# Nanobody edits against an Oerskovia ImmA/IrrE family metallo-endopeptidase

The target was an ImmA/IrrE family metallo-endopeptidase from Oerskovia.

Target sequence: MYDLIEHAESLGLGVQFDDLGARHAHIRDDDVVVINDARSYLLQRAALAHECGHRAHRHVHAVGARETRQEWQADEYAANLLFGPGEYARAEGMYGPDIALLARELGVPARLVLAWRRAWSANLSRALLN

Starting nanobody, numbered sequentially along the chain: QVQLQESGGGLVQAGGSLRLSCTVSGRIYSNSATGWFRQAAGKGREFVAAMIWSDGTPYHTDSVKGRFTISKDSAKNTMYLQMNSLKPEDTAVYYCAHVTSGYSTRITESSFNWGQGTQVTVSS

Modelled complex:
């Protein structure tokens, strides 16, 4: 957690923890991310990494297709932040391509394993065809 | 790191066919792809076709669609490019290339492992 808080601070985010009920996280107007500490440690890390993704991309409030794209970008950022260099490829080589097993062994929600795979495929298509 | 062994190039008449092969030595991850780029004399390297190993999703550049077909034999770790209806403008060195999701989801030219290339020459 400490390294992730340092990363958030490098993006100009403050980090606080509180019970947010059903919400995973909330960004305040003063650039403080509040992480729901009623969630598991795994979910708290994923939520903070996701909000770092929104900040790094300079996302603003959006709806519809733009919101969907912003969420994909934030999840891709979070996966790249939480996985160390080569960590995904080594995990897949060791444990196979099963999403649930990879998520457990990588210590992230399955959503971030899926985000990594989706983003890689999309970026491959873009790199090859553009 | 993987190593790429290419074969199947040569000289052919316009309208003819060739099949390129690329055998991948080393670990092939399901989240990876193999394919071909080509470089004609005096030009930059351009994408031709590629396929994802896990689900067989193919990609073809527009100029080869309908003429070139990419396929794989997973048991042999080999990717094939069937090249039909060849034209003189298809003349180039064809490079096998392999990419896996390693350090990030971003893909740049340095993300690829490259073969040594094989010459394809299409005469009129």
């Amino acid at each position: 957690m400490y390294d992730l808080i340092e990363h958030a601070e490098s993006l100009g985010l403050g980090v606080q923890f509180d019970d947010l009920g059903a919400r995973h996280a909330h960004i305040r107007d003063d650039d403080v991310v509040v992480i729901n500490d009623a969630r598991s440690y795994l979910l708290q890390r994923a939520a903070l990494a996701h909000e770092c993704g929104h900040r790094a991309h300079r996302h603003v409030h959006a709806v519809g297709a733009r919101e969907t794209r912003q969420e994909w970008q934030a999840d891709e950022y979070a996966a790249n932040l939480l996985f160390g260099p080569g960590e995904y490829a080594r995990a897949e080589g060791m444990y196979g391509p099963d999403i649930a097993l990879l998520a457990r062994e990588l210590g992230v929600p399955a959503r971030l394993v899926l985000a990594w795979r989706r983003a890689w495929s999309a970026n491959l298509s873009r790199a090859l065809l553009n | 790191q993987v190593q790429l062994q290419e074969s199947g190039g040569g000289l052919v008449q316009a309208g003819g066919s060739l099949r390129l092969s690329c055998t991948v030595s080393g670990r092939i991850y399901s989240n990876s792809a193999t394919g071909w780029f080509r470089q004609a004399a005096g030009k930059g390297r351009e994408f031709v076709a590629a396929m994802i190993w896990s689900d067989g999703t193919p990609y073809h550049t527009d100029s080869v669609k309908g003429r070139f077909t990419i396929s794989k034999d997973s048991a042999k770790n080999t990717m094939y490019l069937q090249m039909n209806s060849l034209k003189p403008e298809d003349t180039a060195v064809y490079y096998c290339a392999h990419v896996t999701s390693g350090y990030s989801t971003r893909i740049t030219e340095s993300s690829f492992n490259w073969g040594q290339g094989t010459q394809v020459t299409v005469s009129s």

All structures and outcomes were computed predictions, and none was measured in a laboratory.

## Ser32Phe + Tyr103Met

In the binder, Ser32 of CDR1 grazed target Trp120, and Tyr103 of CDR3 rested on target Pro85. The mutant made for a far worse predicted binder than the start. Phe32 added little contact, Met103 only brushed target Gly86 and Ala89, and binder Thr105 lost hydrogen bonds to target Glu76 and Asn80. Either edit could have unsettled CDR3.

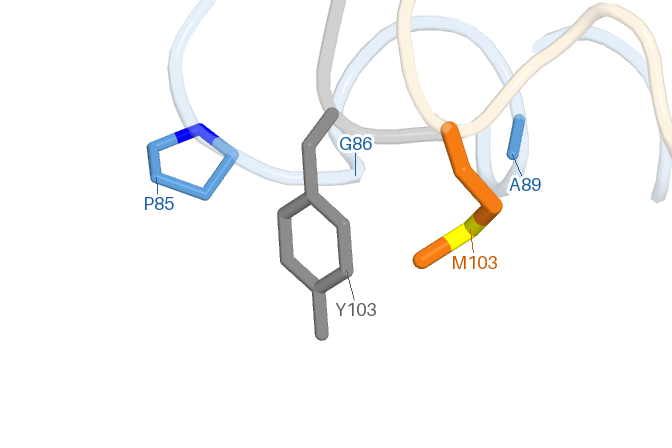
Tyr103Met, with the old side chain in gray, the new in orange, and target Pro85, Gly86 and Ala89 in blue. In every panel, a dashed line is a polar contact in that particular model; the text counts only contacts that most of the models share.

## Ser32Phe + Thr100Ile

Binder Ser32 and CDR3 Thr100 both lay at the fringe of target Trp120. With these edits introduced, predicted affinity fell sharply. The mutant could not be placed reliably on the target, so no contacts explained the loss.

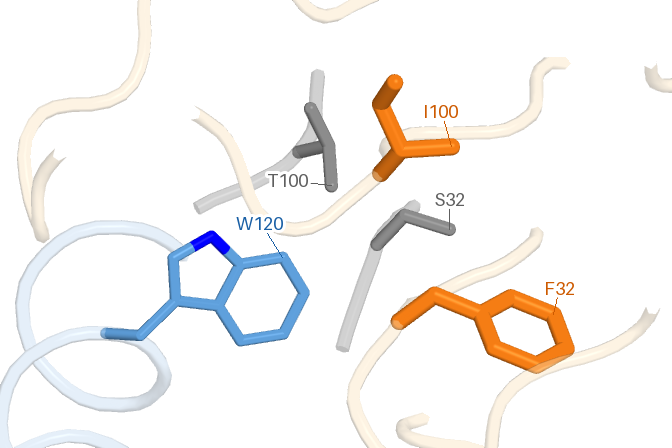
Thr100Ile and Ser32Phe with target Trp120.

## Ala33Val + Ser101Pro

CDR1 Ala33 skirted target Trp120 and Leu124, while CDR3 Ser101 hydrogen-bonded to target Trp116 and lay against both tryptophans. The mutant's computed affinity came out far behind the start, and its binding geometry was uncertain. Proline removes a hydroxyl and restricts the backbone, which may have hurt, but its effect was not isolated.

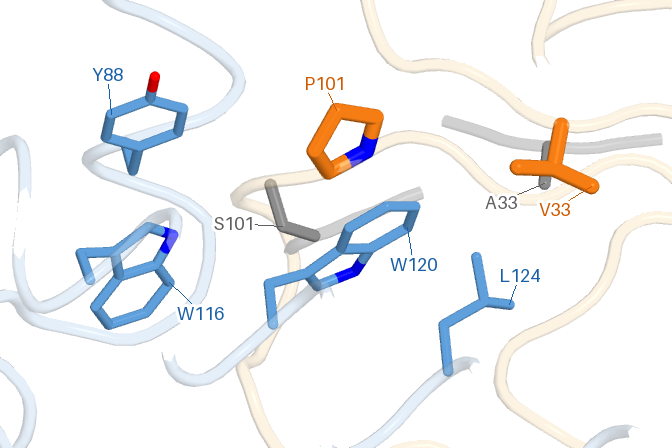
Ser101Pro and Ala33Val with target Tyr88, Trp116, Trp120 and Leu124.

## Ser101Ala + Ser104Met + Phe112Trp

In CDR3, Ser101 hydrogen-bonded to target Trp116, Ser104 brushed target Asn80, Trp116 and Trp120, and Phe112 met target Leu128. The combination was predicted to weaken binding. Met104 reached target Trp120 and Asn123, and Trp112 added target Leu124. However, Ala101 lacked the hydrogen bond, and binder Thr105 lost bonds to target Glu76 and Asn80. Extra hydrophobic contact apparently did not repay these polar losses.

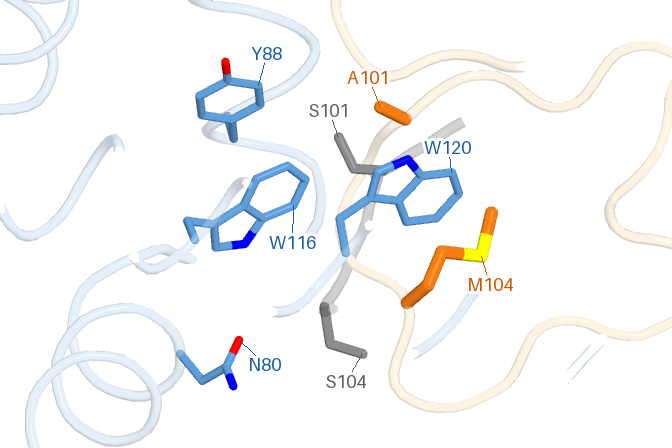
Ser101Ala and Ser104Met with target Asn80, Tyr88, Trp116 and Trp120.

## Asn31Met + Ser104Gly

CDR1 Asn31 sat against target Trp120, and binder Ser104 made only glancing contacts. The mutant was predicted to bind more readily and became the best design so far. Met31 spanned target Trp116, Arg117 and Trp120, and binder Ala33 and Val99 met target Leu124, although contacts with target Gly93 disappeared. A longer nonpolar side chain probably suited the tryptophans, and glycine may have relaxed CDR3.

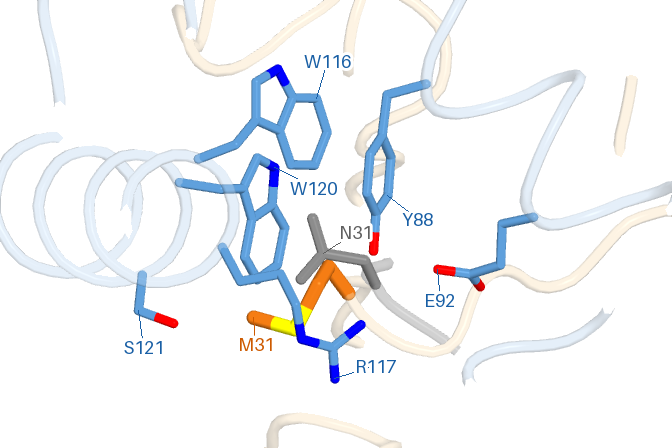
Asn31Met with target Trp116, Arg117, Trp120 and their neighbors.

## Thr100Ser + Ser101Asn

Binder Thr100 grazed target Trp120, and binder Ser101 lay against target Trp116 and Trp120. These edits made for an essentially unchanged predicted binder and were not kept. Asn101 retained both tryptophans and hydrogen-bonded to target Glu92, while binder Thr105 lost its packing against target Trp120, perhaps an even trade.

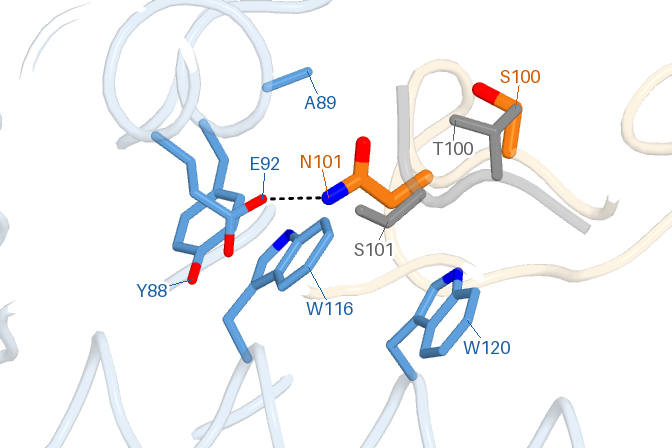
Ser101Asn and Thr100Ser with target Glu92, Trp116, Trp120 and their neighbors.

## Thr100Ser + Ser101Asn + Gly102Tyr

The same pair was joined by an edit at CDR3 Gly102, which lightly touched target Gly86 and Ala89. With all three introduced, predicted affinity rose, and they were carried forward. Tyr102 covered target Pro85 and Gly86 and formed a backbone-to-backbone hydrogen bond with the latter. The backbone of binder Ser100 also bonded to target Trp120. Comparison with the preceding mutant credited the gain to tyrosine in this background, plausibly because aromatic rings pack well against proline.

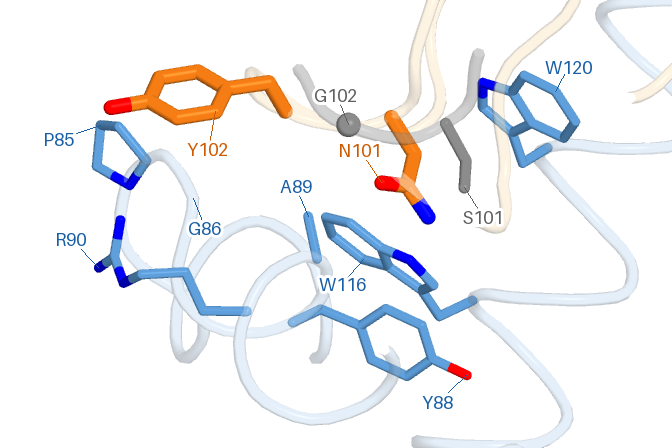
Ser101Asn and Gly102Tyr with target Pro85, Gly86, Trp116, Trp120 and their neighbors.

## Tyr59Met + Tyr102Trp + Ile107Leu

CDR2 Tyr59 contacted target Ser125 and Leu128. In CDR3, Tyr102 covered target Pro85 and Gly86, and Ile107 nestled among target Trp120, Asn123, Leu124 and Ala127. The mutant's modelled affinity came out behind the best design so far. The binder shifted, with Trp102 taking over the former patch of Ile107, and Leu107 and Met59 reaching farther along the target helix. Abandoning target Pro85 and Gly86 may have contributed.

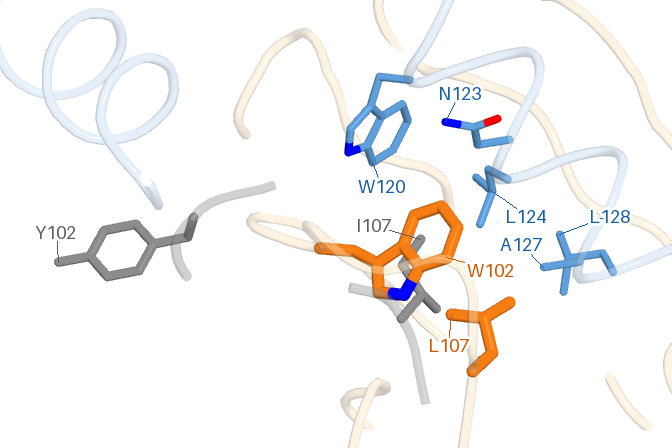
Tyr102Trp and Ile107Leu with target Trp120, Asn123, Leu124, Ala127 and Leu128, the old binder overlaid on the new pose.

## Ser32Leu + Ile52Tyr + Thr105Trp

Binder Ser32 grazed target Trp120, CDR2 Ile52 met target Trp120 and Leu124, and CDR3 Thr105 hydrogen-bonded to target Glu76, Asn80 and Asn123. The edits were predicted to weaken binding greatly. Leu32 remained marginal, and Tyr52 kept only target Leu124. Trp105 packed broadly but hydrogen-bonded only to the backbone of target Glu76, suggesting that bulk could not replace threonine's polar network.

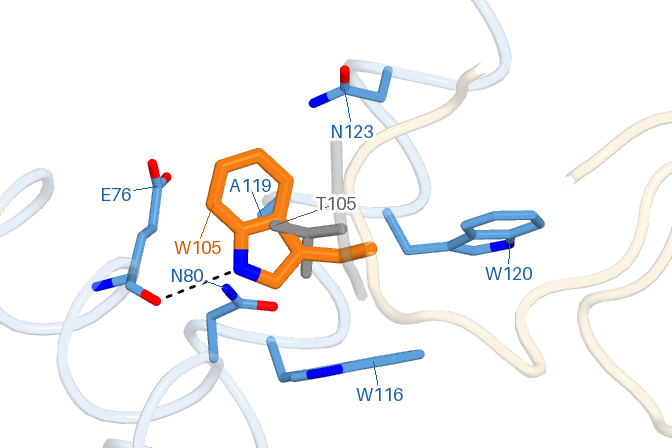
Thr105Trp with target Glu76, Asn80, Asn123 and their neighbors.

## Asn101Ser + Tyr102Asp

Binder Asn101 lay against target Trp116 and Trp120, and binder Tyr102 against target Pro85 and Gly86. The mutant was expected to bind less readily. Ser101 kept both tryptophans, but Asp102 lost the ring's packing and the backbone bond. A short, charged side chain probably suited this uncharged target loop poorly.

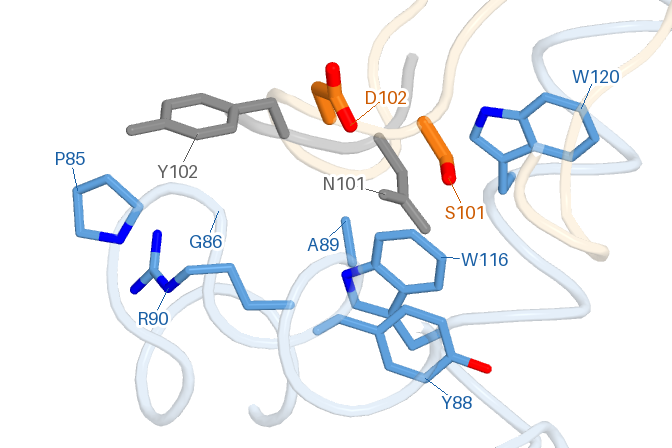
Asn101Ser and Tyr102Asp with target Pro85, Gly86, Trp116, Trp120 and their neighbors.

## Ser32Asp + Tyr103Ser

Binder Ser32 brushed target Trp120, and binder Tyr103 rested on target Pro85. Replacing them made for a far worse predicted binder. Neither new residue held a stable contact, and binder Phe112 left target Leu128. Removing the ring and placing a charge near a hydrophobic patch were both plausible causes.

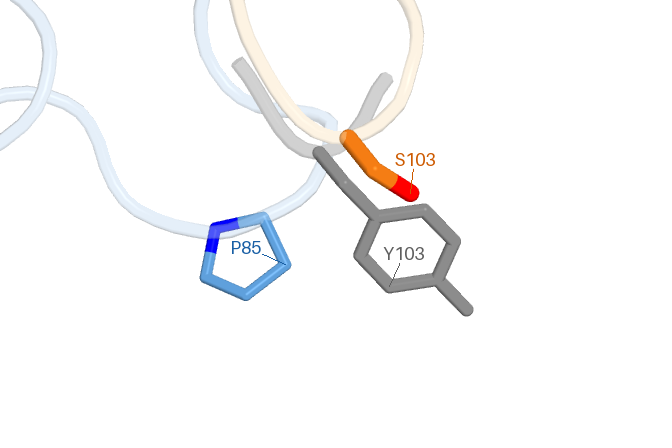
Tyr103Ser with target Pro85.

## Ser30Val + Gly104Ala

CDR1 Ser30 hydrogen-bonded to target Glu92, and CDR3 Gly104 skirted target Asn80, Trp116 and Trp120. With these edits introduced, computed affinity fell steeply. Val30 reached target Pro97 but could bond to Glu92 only through its own backbone. Ala104 gained nothing, and binder Tyr102 lost its bond to target Gly86. The missing hydroxyl or a stiffer CDR3 may have been responsible.

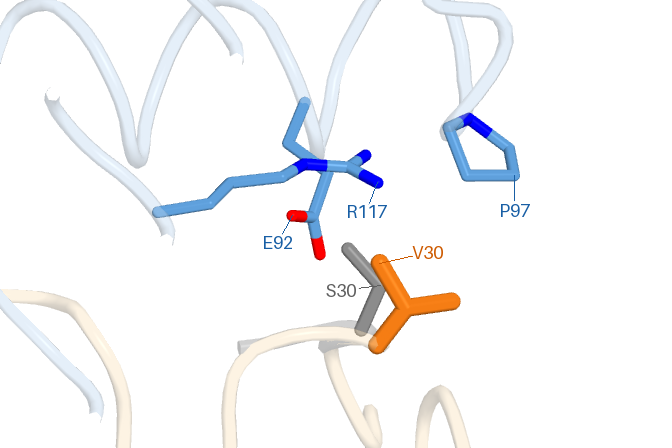
Ser30Val with target Glu92, Pro97 and Arg117, the old binder overlaid on the new pose.

## Met31Leu + Ile52Thr

Binder Met31 contacted target Tyr88, Glu92, Arg117 and Trp120, and binder Ile52 met target Trp120 and Leu124. The mutant's predicted affinity came out ahead of the best design so far, and both edits were kept. Leu31 retained only target Arg117 and Trp120, and Thr52 scarcely reached target Leu124, so these contacts did not explain the gain. The binder may have seated better, since its Ala33 regained target Leu124 and its Tyr59 added target Leu129.

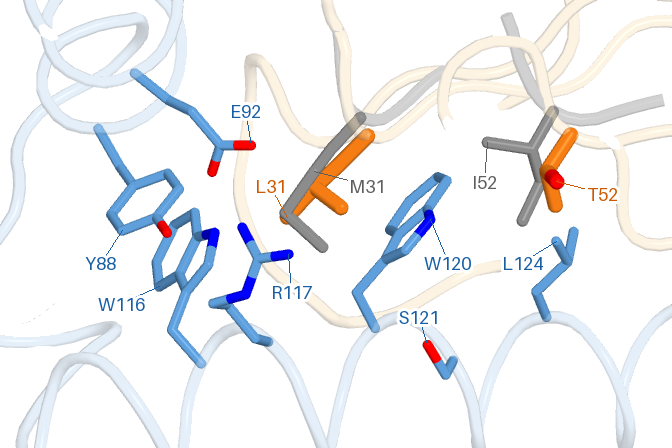
Met31Leu and Ile52Thr with target Arg117, Trp120, Leu124 and their neighbors.

## Tyr29Thr + Tyr59Trp + Gly104Tyr

CDR1 Tyr29 lay against target Ala89 and Arg90, CDR2 Tyr59 covered target Leu124, Ser125, Leu128 and Leu129, and binder Gly104 touched little. The edits were predicted to weaken binding severely. Trp59 added a hydrogen bond to target Ser125, but Thr29 and Tyr104 made only faint contacts, and binder Tyr102 lost its bond to target Gly86. Reduced CDR1 packing and a distorted CDR3 were possible reasons.

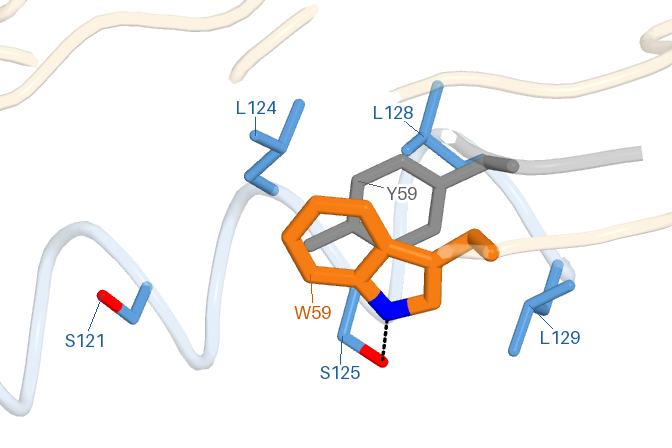
Tyr59Trp with target Ser121, Leu124, Ser125, Leu128 and Leu129.

## Tyr29Met + Tyr59Trp

Binder Tyr29 again started against target Ala89 and Arg90, and binder Tyr59 against the target's leucine-rich helix end. The mutant was predicted to bind far less readily. Met29 traded target Arg90 for Tyr88, and Trp59 kept the same partners, but binder Phe47 lost target Leu129 and binder Tyr102 lost target Pro85. The larger ring may have displaced the binder, although Tyr59Trp was never tested with Tyr29 intact.

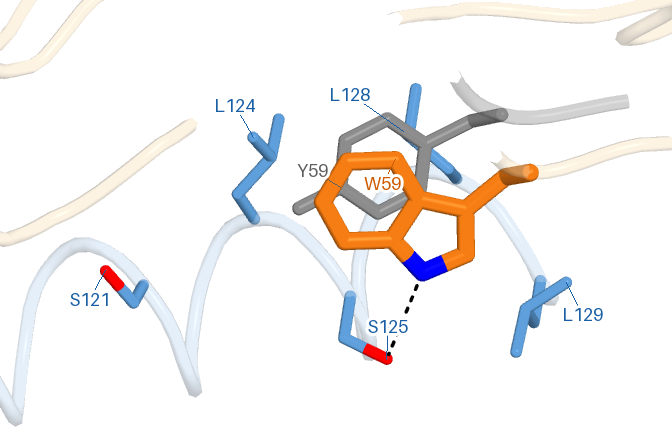
Tyr59Trp beside target Ser121, Leu124, Ser125, Leu128 and Leu129.

## Ala50Ser + Thr105Leu

CDR2 Ala50 grazed target Leu128, and binder Thr105 hydrogen-bonded to target Glu76, Asn80 and Asn123. The pair made for a worse predicted binder. Ser50 stayed peripheral, while Leu105 preserved much of the packing but lost the bonds to target Glu76 and Asn80. This again suggested a need for threonine's hydroxyl.

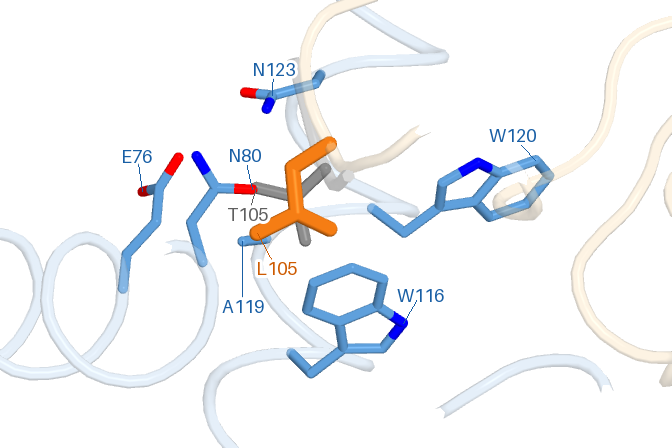
Thr105Leu with target Glu76, Asn80, Asn123 and their neighbors.

## Val99Ile + Tyr102Pro

CDR3 Val99 brushed target Trp120 and Leu124, and binder Tyr102 covered target Pro85 and Gly86. With these edits introduced, modelled affinity fell. Ile99 settled against target Leu124, but Pro102 made only slight contacts. Proline has neither an aromatic ring nor a backbone NH, which probably cost the packing and the bond at target Gly86.

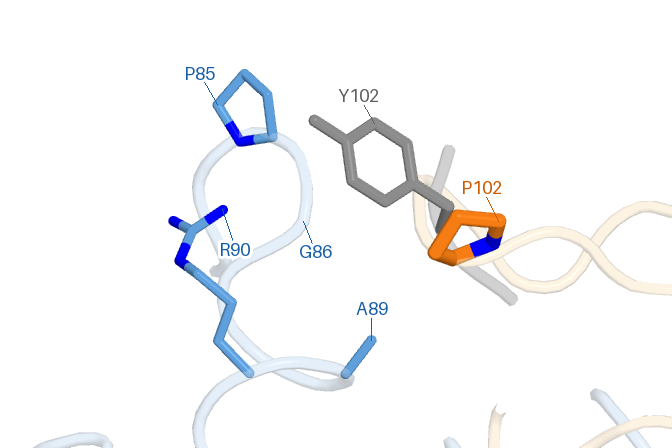
Tyr102Pro with target Pro85, Gly86, Ala89 and Arg90.

## Asn31Leu + Ile52Thr + Thr100Ser + Ser101Asn + Gly102Tyr + Ser104Gly

The best design overall carried these edits relative to the start. It was predicted to bind far better, with a confidently modelled interface.

Final sequence: QVQLQESGGGLVQAGGSLRLSCTVSGRIYSLSATGWFRQAAGKGREFVAAMTWSDGTPYHTDSVKGRFTISKDSAKNTMYLQMNSLKPEDTAVYYCAHVSNYYGTRITESSFNWGQGTQVTVSS

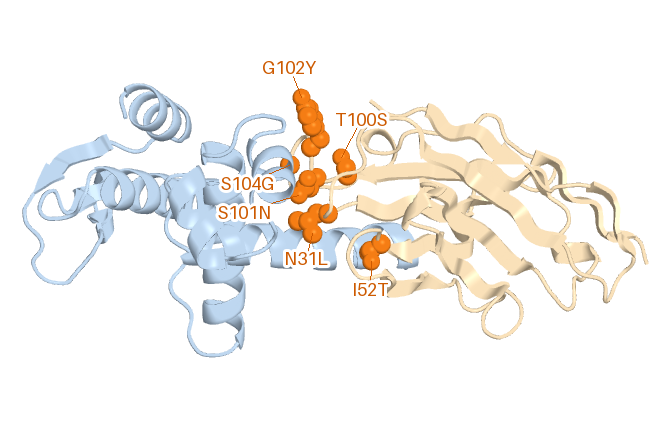
The whole final complex, with the target in pale blue, the binder in pale orange and side chains differing from the start as orange spheres.

The predictions favored nonpolar cover along the target's C-terminal helix. Binder Leu31 and Ile107, together with the polar Asn101, surrounded target Trp120, while binder Ala33, Phe37, Phe47, Tyr59 and Phe112 covered the patch formed by target Leu124, Leu128 and Leu129. They also favored small hydroxyl-bearing residues facing polar groups, with binder Thr105 at target Glu76 and Asn80 and binder Ser30 at target Glu92. Tyrosines at binder positions 29, 102 and 103 suited the target stretch from Pro85 to Arg90, with the clearest evidence for Tyr102.

The predictions argued against removing those rings or hydroxyls, enlarging binder Ser32 or Gly104, and placing tryptophan at binder position 59 or 102. Because those edits were always made alongside others, each warning remained an inference.